Interface mutations in a minibinder against a Methanothrix YkgJ family protein

The starting design was a 78-residue minibinder that lay with its first and fourth helices against the YkgJ family cysteine cluster protein from Methanothrix. All structures and binding outcomes described here were computed rather than measured.

Target sequence: MTEVDSDVDSDVFSNICSSCGGICCIDARPPLTEKRAEILISAGLRPDDIEHAGYKRLRARDDGSCVLLENGRCRLHHLKPETCSAGPFTFDMMDGRVEIYLKRESICPLAGYLLRDREAYERQLKLAVEKILDLIENMREDELAAVLKIEEPETFKVMEISYDRHRA

Starting design: GSEERRLISFKVLLRTVGVSDEEIEEVLEKAKKGDKEAMKKIVKYVKKELEKLYPGRDYYVDPLVKFAKTYLERVAAQ

On the binder's first helix, Arg5 and Arg6 formed salt bridges with Asp92 and Glu99 in the target's strands. Its fourth helix rested on a more hydrophobic surface that included target Leu115, Tyr121, Phe156 and Val158.

The first design combined Glu4Thr and Val12Tyr in the binder's first helix. Glu4 had sat near the like-charged target Glu151, and Val12 against target Phe156. Compared with the start, predicted binding was stronger, and both mutations were kept. Thr4 made no lasting contact, while Tyr12 lay against target Arg104, Glu154 and Phe156 and hydrogen-bonded to Arg104. Reduced repulsion, broader packing or both may have contributed.

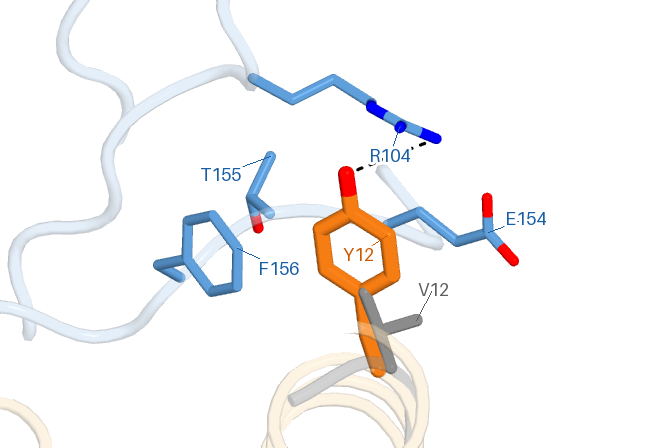
Val12Tyr beside target Arg104, Glu154 and Phe156, with the old side chain gray, the new one orange and target residues blue. Throughout, dashed lines are the polar contacts of just the one model drawn; some don't hold up in repeat predictions, and the text doesn't count them.

Arg57Met replaced a binder loop residue that hydrogen-bonded to the backbone of target Leu115. The mutation was predicted to hinder binding greatly and was dropped. Methionine still touched Leu115, but its side chain cannot donate a hydrogen bond, which probably explained the loss.

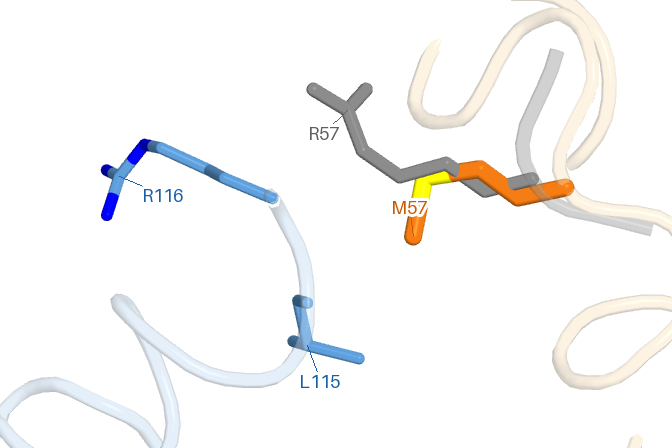
Arg57Met beside target Leu115 and Arg116.

Thr4Arg and Tyr59Trp came together. Thr4 had no stable partner, while Tyr59, on the fourth helix, touched target Arg118 and Tyr121 and hydrogen-bonded to the Leu115 backbone. In this variant the modelled hold on the target was stronger, and both mutations were carried forward. Arg4 only grazed target Glu151, and Trp59 lay against Leu115, Arg118 and Tyr121. The larger ring may have covered this patch better, although its effect was not isolated.

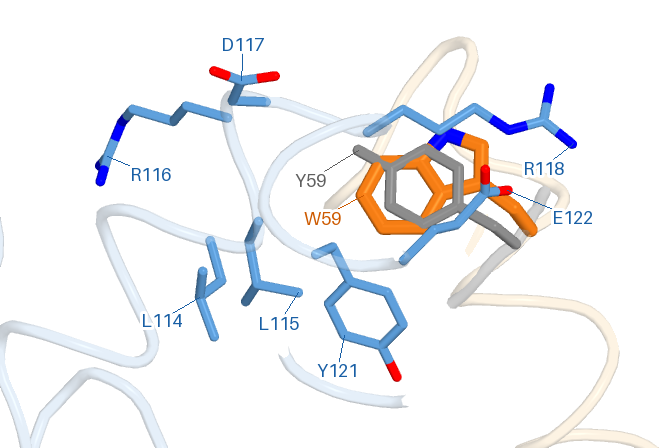
Tyr59Trp beside target Leu115, Arg118 and Tyr121.

Gly1Met altered the binder's N-terminus, which brushed target Asp92. The predicted effect on binding was neutral, so glycine stayed. Methionine made only glancing contact with target Asp92 and Leu148, apparently too little to matter.

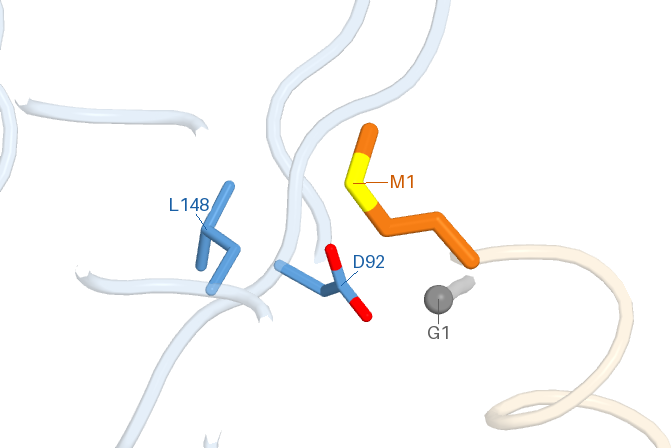
Gly1Met beside target Asp92 and Leu148.

Arg57Glu reversed the charge of the loop residue bonded to the target's Leu115 backbone. Against the best design so far, computed binding was far weaker, and arginine was retained. Glutamate found no steady partner, consistent with a need for a hydrogen-bond donor here. The salt bridge from binder Arg5 to target Asp92 also disappeared.

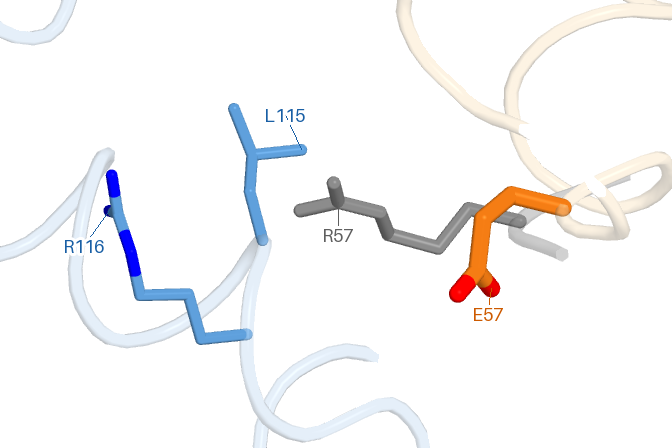
Arg57Glu beside target Leu115 and Arg116.

Ser2Tyr enlarged a loop residue that touched target Met94 and hydrogen-bonded to Glu99. For this binder, the mutation was predicted to hinder binding, and it was discarded. Tyrosine kept both interactions, but binder Arg6 lost contact with Met94, perhaps because the ring crowded it.

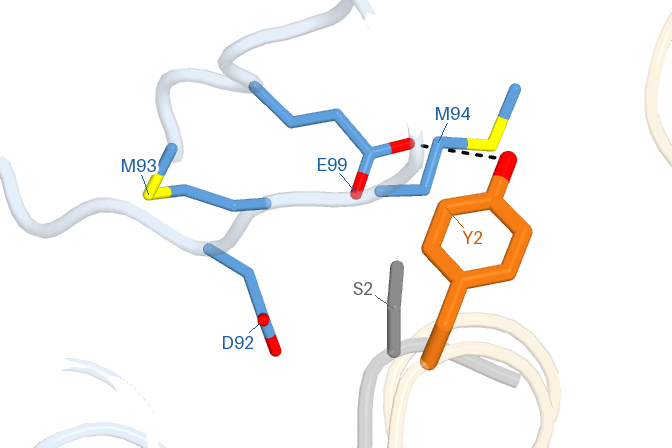
Ser2Tyr beside target Met94 and Glu99.

Arg15Asp was paired with Arg57Tyr. Arg15, on the first helix, had formed a salt bridge with target Glu154, and Arg57 had its bond to target Leu115. The variant's predicted hold was weaker, and neither mutation was kept. Asp15 paired with target Arg104 instead, and Tyr57 preserved the backbone bond, but binder Tyr12 no longer lay against target Arg104 and Phe156. That disturbance may have been the cost, though the two mutations could not be separated.

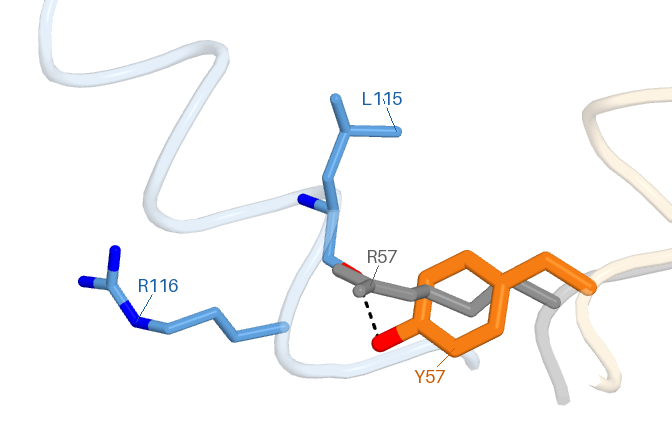
Arg57Tyr beside target Leu115 and Arg116.

Arg5Tyr replaced a first-helix residue that formed a salt bridge with target Asp92 and hydrogen bonds with Thr90, Thr155 and the Phe91 backbone. The computed binding outlook was negative, so Arg5 remained. Tyrosine lay against target Asp92, Tyr101 and Glu152 but kept only the Thr155 bond. A single hydroxyl probably could not replace a charged group with several donors.

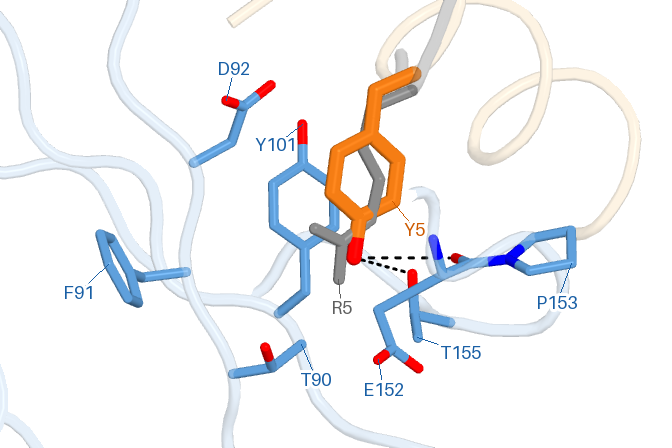
Arg5Tyr beside target Thr90, Phe91, Asp92 and Thr155.

Ser9Asn and Trp59Phe changed both contacting helices. Ser9 had hydrogen-bonded to the target backbone at Thr155 and Lys157, and Trp59 had covered target Leu115, Arg118 and Tyr121. Predicted binding was weaker than in the best design so far, and the pair was dropped. Asn9 still touched target Tyr101 but made neither backbone bond, and Phe59 lost Leu115. Either loss could have been responsible.

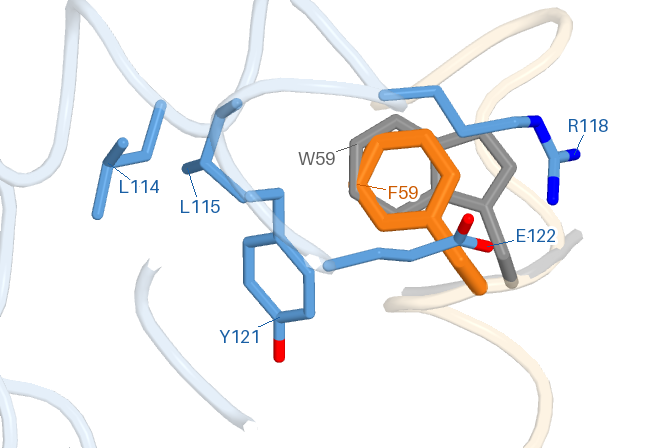
Trp59Phe beside target Leu115, Arg118 and Tyr121.

Arg4Lys exchanged positive side chains at a position that grazed target Glu151. The mutation was predicted to be binding-neutral, and Arg4 stayed. Lysine formed a salt bridge with Glu151, but surface ion pairs often gain little over contact with water, which may have applied here.

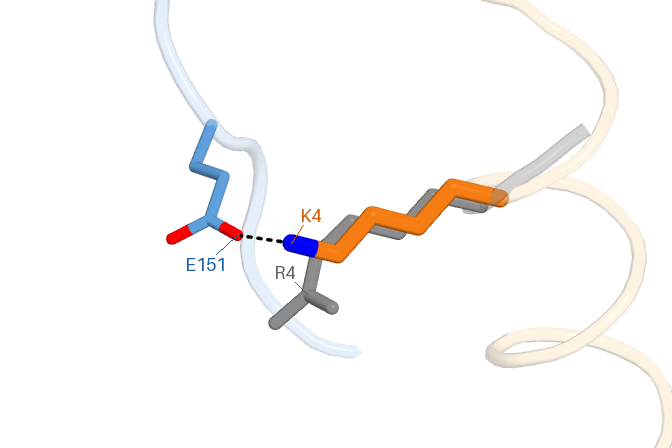
Arg4Lys beside target Glu151.

Tyr60Trp enlarged a fourth-helix ring that rested on target Leu102, Leu115 and Tyr121. The modelled hold on the target was essentially unchanged, and tyrosine was retained. Tryptophan additionally reached target Phe156 and Val158, and the contacts did not explain why this brought no gain.

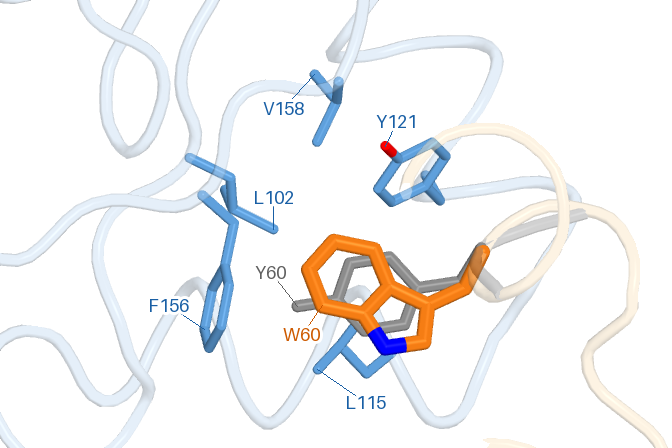
Tyr60Trp beside target Leu102, Leu115, Tyr121, Phe156 and Val158.

Trp59Val put a small branched side chain in place of the ring on target Leu115, Arg118 and Tyr121. The predicted outlook for binding was strongly negative, and the mutation was rejected. The binder could not be placed reliably on the target, so new contacts were unknown. Valine was plausibly too small to span the patch.

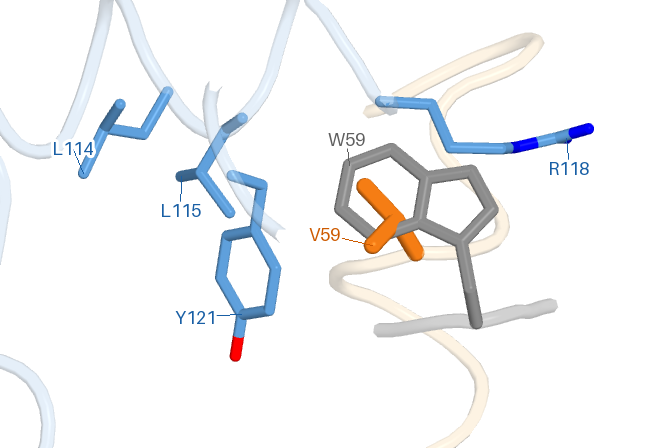
Trp59Val beside target Leu115, Arg118 and Tyr121.

Trp59Tyr restored the original residue at that same patch, together with Leu64Thr at a fourth-helix position that touched target Phe156. Relative to the best design so far, computed binding was far weaker, and neither was kept. Tyr59 regained its bond to the target's Leu115 backbone, while Thr64 left Phe156 and only brushed target Lys157. Since earlier designs had accommodated Tyr59, losing the hydrophobic leucine probably contributed, although Leu64Thr was not tested alone.

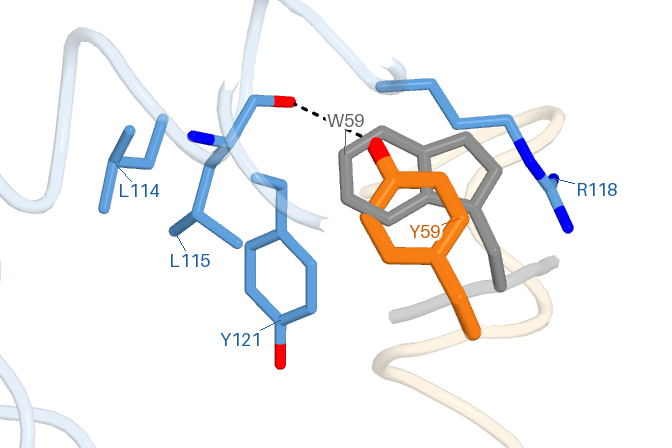
Trp59Tyr beside target Leu115, Arg118 and Tyr121.

Ile8Arg replaced a hydrophobic first-helix residue lying against target Glu154. The mutation was predicted to help binding and was carried forward. Arg8 formed a salt bridge with target Glu151 and a hydrogen bond to the Glu152 backbone, and binder Tyr12 regained a bond to target Arg104. A long, positive side chain appeared to suit this acidic loop better than isoleucine.

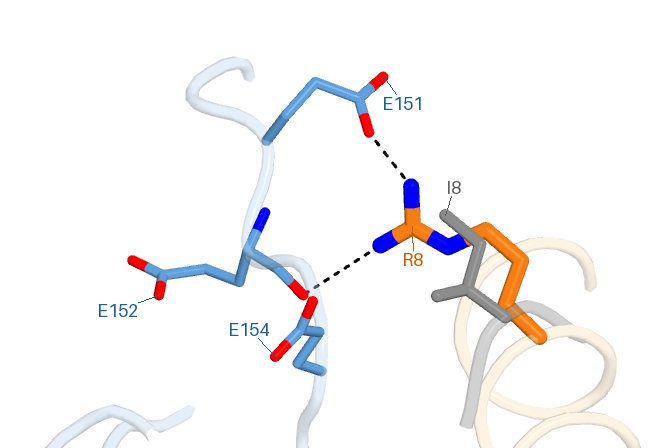
Ile8Arg beside target Glu151, Glu152 and Glu154.

Arg6Gln removed the charge from a first-helix residue that touched target Met94, paired with Glu99 and sat near the positive Lys157. In this variant the predicted hold was stronger, and the mutation was kept. Gln6 hydrogen-bonded to both Glu99 and Lys157. A neutral amide can donate and accept hydrogen bonds, which probably let it engage both charges without repelling either.

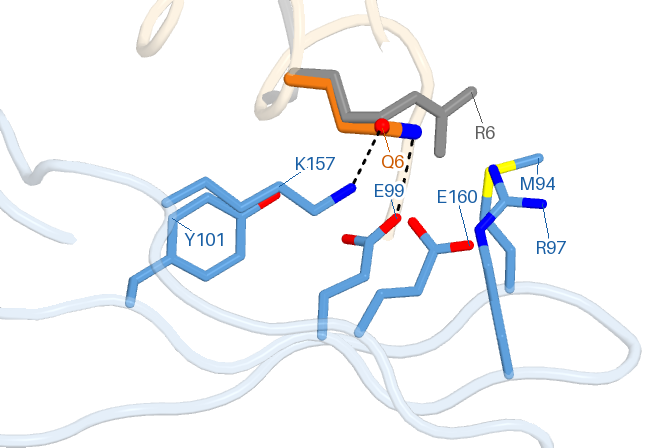
Arg6Gln beside target Met94, Glu99 and Lys157.

Tyr60Thr removed a ring that by then touched target Leu102, Leu115 and Phe156 and hydrogen-bonded to Glu105. The computed binding outlook was strongly negative, and Tyr60 stayed. Threonine made no persistent contact, suggesting that it was too short to reach this hydrophobic surface.

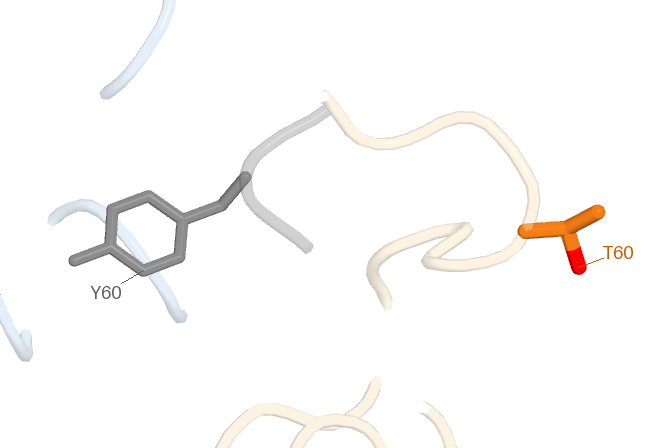
Tyr60Thr, with the old binder laid onto the new pose.

The best design overall carried Glu4Arg, Arg6Gln, Ile8Arg, Val12Tyr and Tyr59Trp. It was predicted to bind far more strongly than the start, and its interface was modelled with confidence.

Final design: GSERRQLRSFKYLLRTVGVSDEEIEEVLEKAKKGDKEAMKKIVKYVKKELEKLYPGRDWYVDPLVKFAKTYLERVAAQ

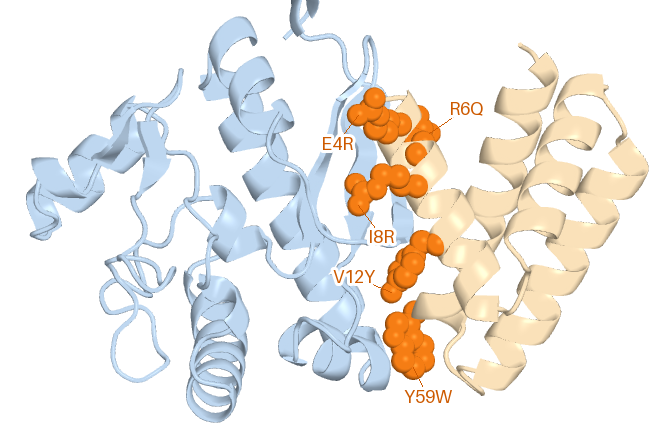
The final complex, with the target pale blue, the binder pale orange and side chains that differ from the start as orange spheres.

On the binder's first helix, the predictions favored side chains matched to local charge: Arg5 at target Asp92 and its neighboring hydrogen-bond partners, Arg8 at the target's acidic loop, and neutral Gln6 between target Glu99 and Lys157. Paired mutations gave less direct support for binder Ser9 against the target backbone, Tyr12 over target Phe156 and Arg15 beside target Glu154. Arginine and lysine served about equally at binder position 4.

Around target Leu115 and Phe156, the predictions favored a hydrogen-bond donor at binder position 57, large aromatic rings at 59 and 60, and probably a hydrophobic leucine at 64. They disfavored small side chains at 59 or 60, methionine or glutamate at 57, and tyrosine at 2 or 5. Added contacts alone did not reliably improve predicted binding.